# A nanobody against a Methanocella DUF2551 protein

A loop histidine, set among hydrophobic and charged side chains, marks the binding site on the target, a DUF2551 domain-containing protein from Methanocella. Nothing here was assayed: all structures and all effects on binding are model predictions.

Target sequence: MDFVVNEITKRLYEYLATDVHGIRRVVLQAFVKMKSLTADTLHRMLRERGFCITLKQVTAMLGVIHSKLGILHAHKNSYDSRYEYSLKEKYEGIVRKALASI

Starting nanobody: EVQLVESGGGLVQPGGSLRLSCAASGRTFSIAVMGWFRQAPGKGRELVASIDLGIGLTYYPDSVEGRFTISRDNAKRMVYLQMNSLRAEDTAVYYCAALSAKSRTGQYDYWGQGTQVTVSS

The two are predicted to dock like this:
Amino acid sequence: MDFVVNEITKRLYEYLATDVHGIRRVVLQAFVKMKSLTADTLHRMLRERGFCITLKQVTAMLGVIHSKLGILHAHKNSYDSRYEYSLKEKYEGIVRKALASI
Amino acid sequence: EVQLVESGGGLVQPGGSLRLSCAASGRTFSIAVMGWFRQAPGKGRELVASIDLGIGLTYYPDSVEGRFTISRDNAKRMVYLQMNSLRAEDTAVYYCAALSAKSRTGQYDYWGQGTQVTVSS
Repeated sequence: MDFVVNEITKRLYEYLATDVHGIRRVVLQAFVKMKSLTADTLHRMLRERGFCITLKQVTAMLGVIHSKLGILHAHKNSYDSRYEYSLKEKYEGIVRKALASI
Repeated sequence: EVQLVESGGGLVQPGGSLRLSCAASGRTFSIAVMGWFRQAPGKGRELVASIDLGIGLTYYPDSVEGRFTISRDNAKRMVYLQMNSLRAEDTAVYYCAALSAKSRTGQYDYWGQGTQVTVSS
């Protein structure tokens, strides 16, 4: 519905506007480029980019993006308890637009 | 609204330590980021530490990295700045600032009145 999309778009812009550390935009860019991500893979990518962030902080950040922004699918592997996150196709265009505007 | 009150400033010798406190009151549940800024006479205001209140991620510019530590106590609505190995160039008025989670500009919305830190022999 237009109302739900408008609320998610608002939250997304607020999330990026408060990105004083520059890490949130990198995480969202990774989701735009990759089919899915685990906390472990994202942590490695962020460390390679020079961010001083722990795996626990990455896990918490993914949880916030999933629960507060509502733009991710989250799938728990029944064999190893790891969550795989992917960007909902419905919101890919909105995320690309938000990233381009910063 | 949110009110911020700094305390803990004072006179300290070079190499000394000082701990600043920032008490937040009002509608503090909407704050996403807390920061410490400083302003020396005749200079612009400079960020020296920030903390994401959600995940605890911190940032420091090179000028204070390794000497300053920001921390928080969410239950008490307090943010702290531990300043170690102080130098004369750290002399400034220090301000606590808060960034609203609803911000569209990324500019800090709330500011305290400041507390003076003077590093002198």

Numbering is sequential along each chain and follows no antibody scheme. Initially, the binder's CDR2 meets target His21 through Ser50, Leu57 and Tyr59, pairs Asp52 with target Arg24, and rests Ile55 on target Ala60 and Met61. Binder Val33 (CDR1) and Leu99 (CDR3) lie against target Val20 and Thr18, respectively. Each round edits the best binder so far, called the parent.

## Round 1: Gly106Thr

The Gly106Thr variant is predicted to be a looser binder than the parent, which is kept. In CDR3, glycine only grazes target Ala17, whereas threonine packs against target Val20. That added contact does not explain the loss.

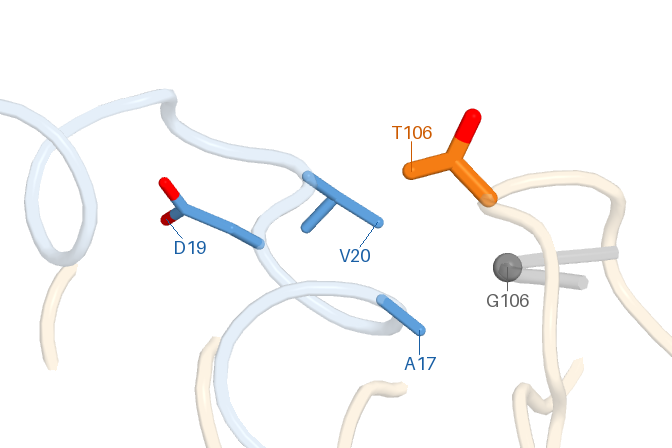
Gly106Thr near target Ala17, Asp19 and Val20, with the old side chain gray, the new one orange and target residues blue. Here and below, any dashes link polar atoms that lie close in one sampled model; a bond that most other predictions lack is treated as absent in the text.

## Round 2: Leu57Tyr/Ala101Ser

When Leu57Tyr/Ala101Ser is modeled, the complex is greatly stabilized, and this variant becomes the parent. Tyr57 keeps leucine's contacts with target His21, Ile23 and Ile53 and also reaches Cys52. CDR3 position 101 brushes target Glu14 and Thr18 before and after. The larger aromatic side chain plausibly covers this mostly nonpolar patch better, although neither edit is tested alone.

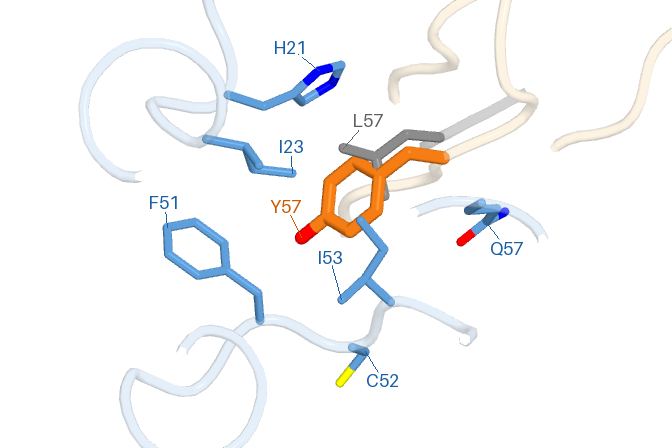
Leu57Tyr among target His21, Ile23, Phe51, Cys52, Ile53 and Gln57.

## Round 3: Ser50His/Ile51Asn/Ile55Gln

The Ser50His/Ile51Asn/Ile55Gln variant is predicted to bind far less tightly than the parent and is dropped. The model cannot place it reliably. In the parent, Ser50 hydrogen-bonds to target His21, Ile51 skims that residue, and Ile55 covers target Ala60 and Met61. Crowding at His21 or polar amides replacing hydrophobic side chains could be responsible.

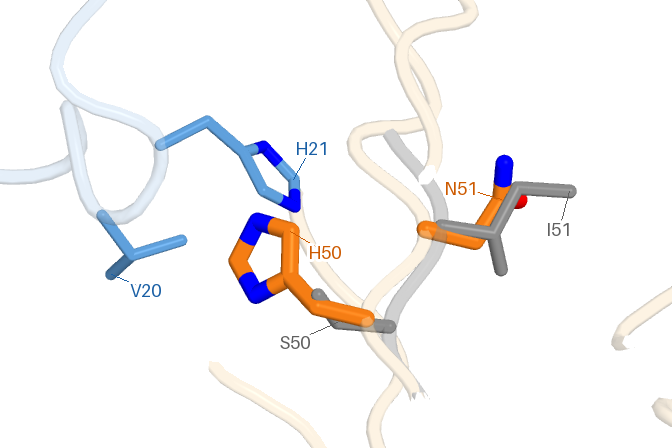
Ser50His/Ile51Asn laid onto the parent's pose, beside target Val20 and His21.

## Round 4: Leu99Ile/Gly106Asp

Following Leu99Ile/Gly106Asp, the binder is expected to hold the target much less tightly, so the parent stays. Ile99 retains target Thr18 and adds Val20, while binder Ala32 also settles against Thr18. Asp106, like glycine, only grazes target Ala17 and Val20. The contacts show no clear cause, though an unpaired carboxylate beside nonpolar residues may be costly.

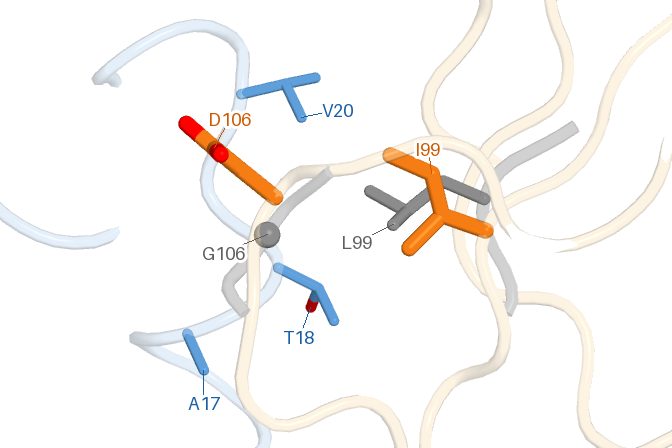
Leu99Ile/Gly106Asp near target Ala17, Thr18 and Val20.

## Round 5: Asp52Trp/Lys102His/Gly106His

The binder is changed by Asp52Trp/Lys102His/Gly106His. The predicted result is severe impairment, and the edits are discarded. The salt bridges from Asp52 to target Arg24 and from CDR3 Lys102 to target Glu14 disappear, and the binder docks differently. Trp52 now lies on target Val26 and Met45, and His102 on Glu84. His106 meets target Asp40 and makes a backbone hydrogen bond with Arg44. The lost charge pairs probably helped fix the original orientation.

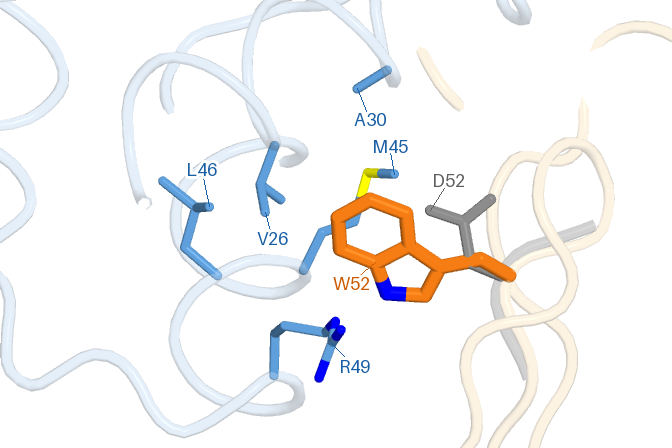
Asp52Trp with the old binder laid onto the new pose, near target Val26, Ala30, Met45, Leu46 and Arg49.

## Round 6: Tyr57Pro/Ser103Thr

With Tyr57Pro/Ser103Thr, binding is expected to fall sharply relative to the parent, which is retained. No dependable pose emerges. Proline removes the aromatic ring from the target's His21 patch and restricts the CDR2 backbone. It is the likelier cause, since CDR3 Ser103 only brushes target Ala17 and Thr18.

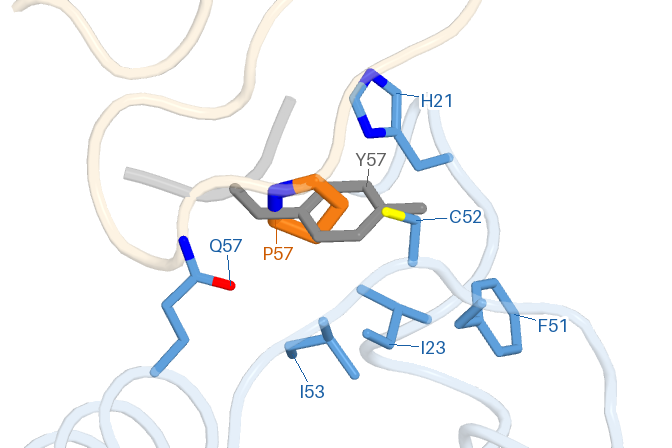
Tyr57Pro among target His21, Ile23, Phe51, Cys52, Ile53 and Gln57.

## Round 7: Ser50Tyr

Ser50Tyr gives a binder predicted to be looser than the parent, and it is set aside. Tyrosine packs against target Val20 and His21 but gives up serine's hydrogen bond to His21. Together with round 3, this suggests that a small hydroxyl group suits the position better than a ring.

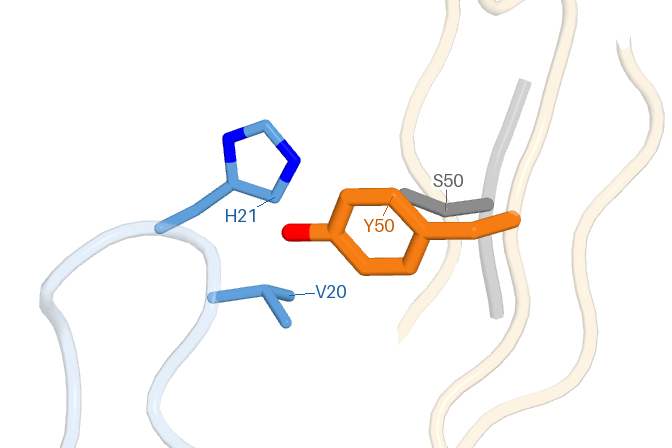
Ser50Tyr beside target Val20 and His21.

## Round 8: Asp52Arg/Ile55Leu/Gly106Ser

Modeling Asp52Arg/Ile55Leu/Gly106Ser strongly destabilizes the complex, so the parent stands. The variant's placement is uncertain. Arg52 would bring a positive charge toward target Arg24, making it the leading suspect. Leu55 also reshapes the side chain over target Ala60 and Met61, and Ser106 adds a hydroxyl near target Val20.

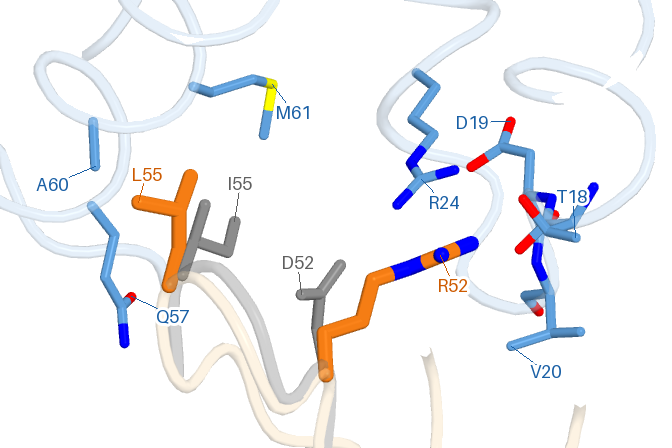
Asp52Arg/Ile55Leu laid onto the parent's pose, with target residues including Arg24, Ala60 and Met61.

## Round 9: Tyr57Phe/Lys102Ser

The Tyr57Phe/Lys102Ser variant is predicted to bind far more weakly than the parent and is not kept. It has no convincing docked position. Phenylalanine preserves the ring and loses only the hydroxyl, while Ser102 cannot form the salt bridge to target Glu14. The lost charge may matter more, but the edits are not separated.

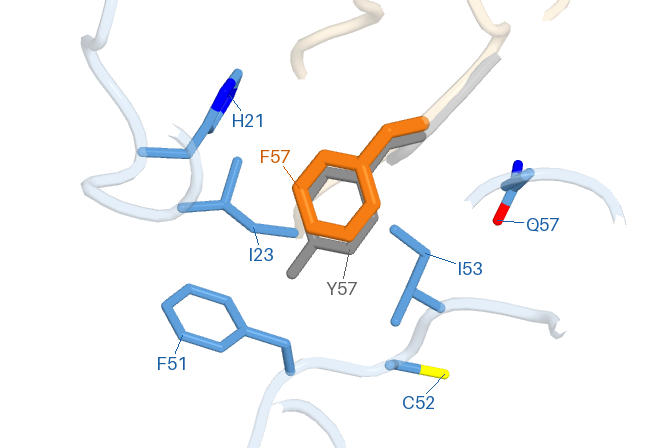
Tyr57Phe among target His21, Ile23, Phe51, Cys52, Ile53 and Gln57.

## Round 10: Asp52Ser

After Asp52Ser, the binder is expected to bind much less tightly, and the parent remains. This edit alone leaves the model unsure of the pose. Serine is small and polar but uncharged, which suggests that target Arg24 needs a carboxylate partner.

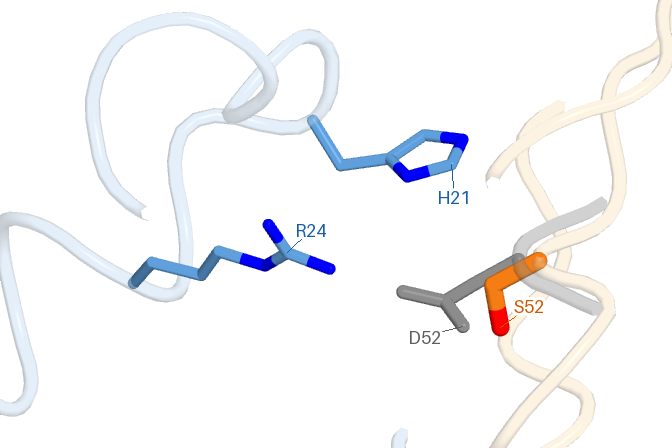
Asp52Ser laid onto the parent's pose, beside target His21 and Arg24.

## Round 11: Asp52Arg

The edit is Asp52Arg, and the computed effect on binding is a large impairment, so it is discarded. Again the pose is unresolved. Replacing the salt bridge to target Arg24 with a bulky like charge is enough to account for round 8, which therefore says little about Leu55 or Ser106.

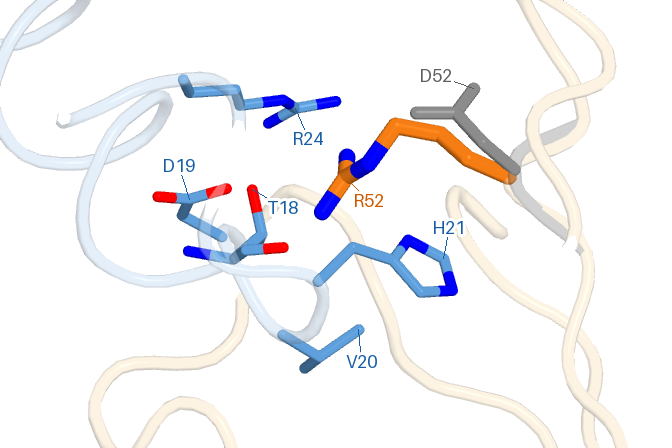
Asp52Arg laid onto the parent's pose, with target Thr18, Asp19, Val20, His21 and Arg24.

## Round 12: Asp52Thr/Gly56His/Tyr57Thr

For Asp52Thr/Gly56His/Tyr57Thr, binding is expected to drop far below that of the parent, which is kept. No trustworthy complex is found. The edits remove the charge facing target Arg24, shrink the side chain over target Ile23 and Ile53, and replace the glycine whose backbone hydrogen-bonds to target Gln57. Given round 10, the lost charge could suffice.

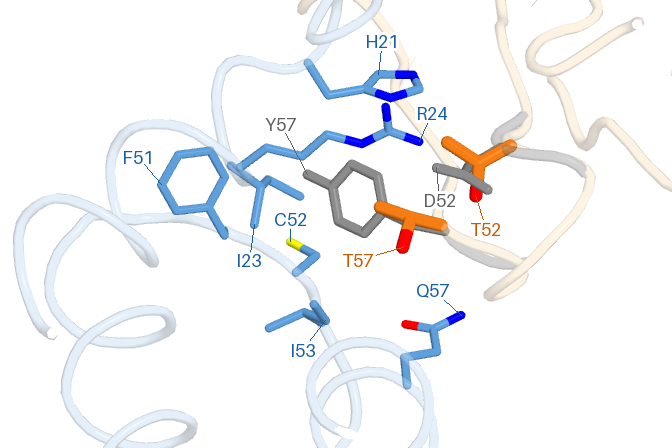
Asp52Thr/Tyr57Thr laid onto the parent's pose, with target residues including His21, Ile23, Arg24 and Ile53.

## Round 13: Gly54Asp

The Gly54Asp variant is predicted to be a tighter binder than the parent and replaces it. Gly54, in CDR2, has no steady contact with the target, whereas aspartate forms a salt bridge with target Lys68. The gain probably comes from pairing this helix lysine with an opposite charge.

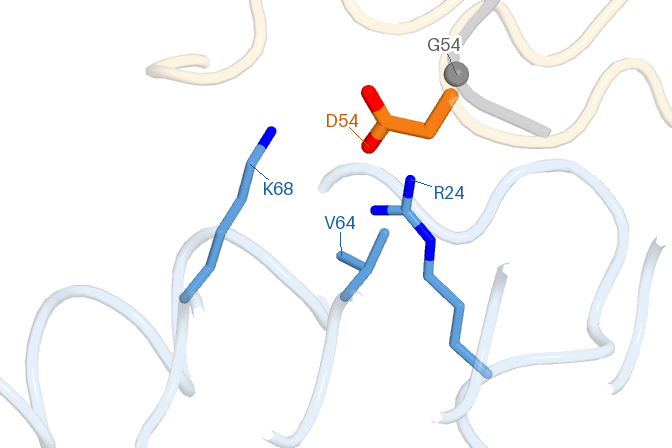
Gly54Asp near target Arg24, Val64 and Lys68.

## Round 14: Ile55Phe/Tyr57Leu/Leu99His

When Ile55Phe/Tyr57Leu/Leu99His is modeled, the complex is heavily destabilized, and the parent is retained. The binder cannot be positioned with confidence. Phe55 may crowd target Ala60 and Met61, Leu57 restores the side chain that did not reach target Cys52, and His99 puts a polar ring beside target Thr18. Their separate effects are unknown.

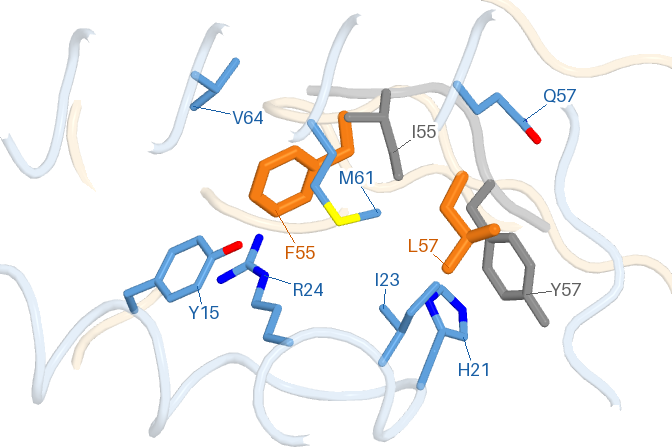
Ile55Phe/Tyr57Leu with target Tyr15, His21, Ile23, Arg24, Gln57, Met61 and Val64.

## Round 15: Ser103Ala

The Ser103Ala variant is predicted to bind less tightly than the parent and is dropped. Serine lightly touches target Glu14, Ala17 and Thr18, while alanine brushes only Ala17. Binder Ala32 gains packing against target Thr18, apparently without compensating. The hydroxyl may suit this polar surface, although no hydrogen bond is evident.

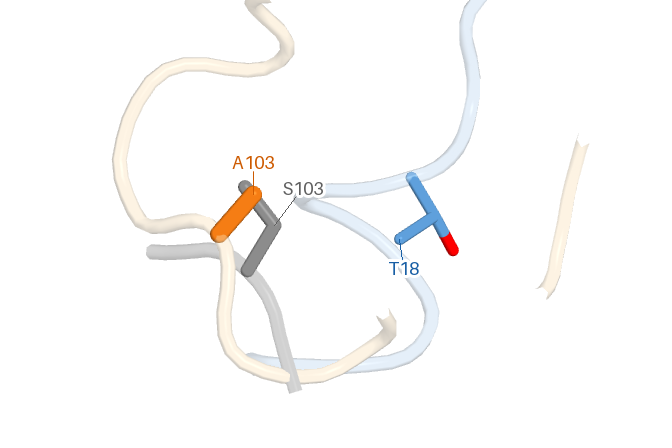
Ser103Ala beside target Thr18.

## Round 16: Leu53Val/Thr105Ser/Gly106Thr

Following Leu53Val/Thr105Ser/Gly106Thr, the binder is expected to bind more tightly, and it becomes the parent. Position 53 makes no steady target contact with either side chain. Ser105 brushes target Thr18 as well as Ala17, and Thr106 packs on target Thr18 and Val20, where glycine only grazed Ala17 and Val20. Gly106Thr alone was unfavorable in round 1, so its effect may depend on the surrounding residues. No single edit can be credited.

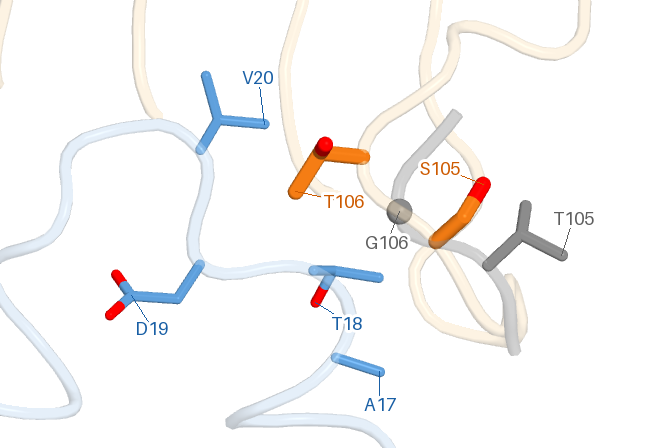
Thr105Ser/Gly106Thr near target Ala17, Thr18, Asp19 and Val20.

## The final design

The best design overall carries Leu53Val/Gly54Asp/Leu57Tyr/Ala101Ser/Thr105Ser/Gly106Thr. It is predicted to bind far more tightly than the starting nanobody, with a confidently modeled interface.

Final sequence: EVQLVESGGGLVQPGGSLRLSCAASGRTFSIAVMGWFRQAPGKGRELVASIDVDIGYTYYPDSVEGRFTISRDNAKRMVYLQMNSLRAEDTAVYYCAALSSKSRSTQYDYWGQGTQVTVSS

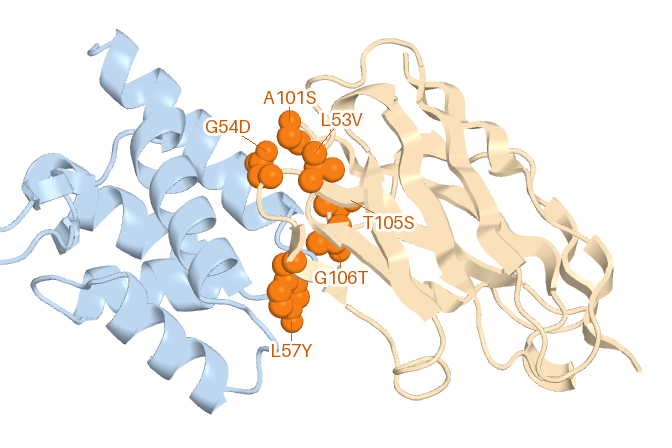
The final complex, with the target pale blue, the binder pale orange and side chains that differ from the start as orange spheres.

## What the target wants

The predictions favor complementary charges: binder Asp52 against target Arg24, Asp54 against Lys68 and, on less direct evidence, Lys102 against Glu14. Around target His21, they favor a small hydrogen-bonding serine at binder position 50 and a tyrosine at 57 that also covers target Ile23, Cys52 and Ile53.

The best model also keeps binder Tyr59 on target His21, Ile55 on Ala60 and Met61, and the Gly56 backbone bonded to Gln57. Binder Val33, Leu99 and Thr106 supply compact packing over target Thr18 and Val20. Most of these positions are either unedited or changed only in combination.

The predictions disfavor removing or reversing the charge at binder position 52, placing a ring at 50 and trimming Ser103 to alanine. Extra packing alone is a poor guide, since several variants gain contacts yet are predicted to bind more weakly.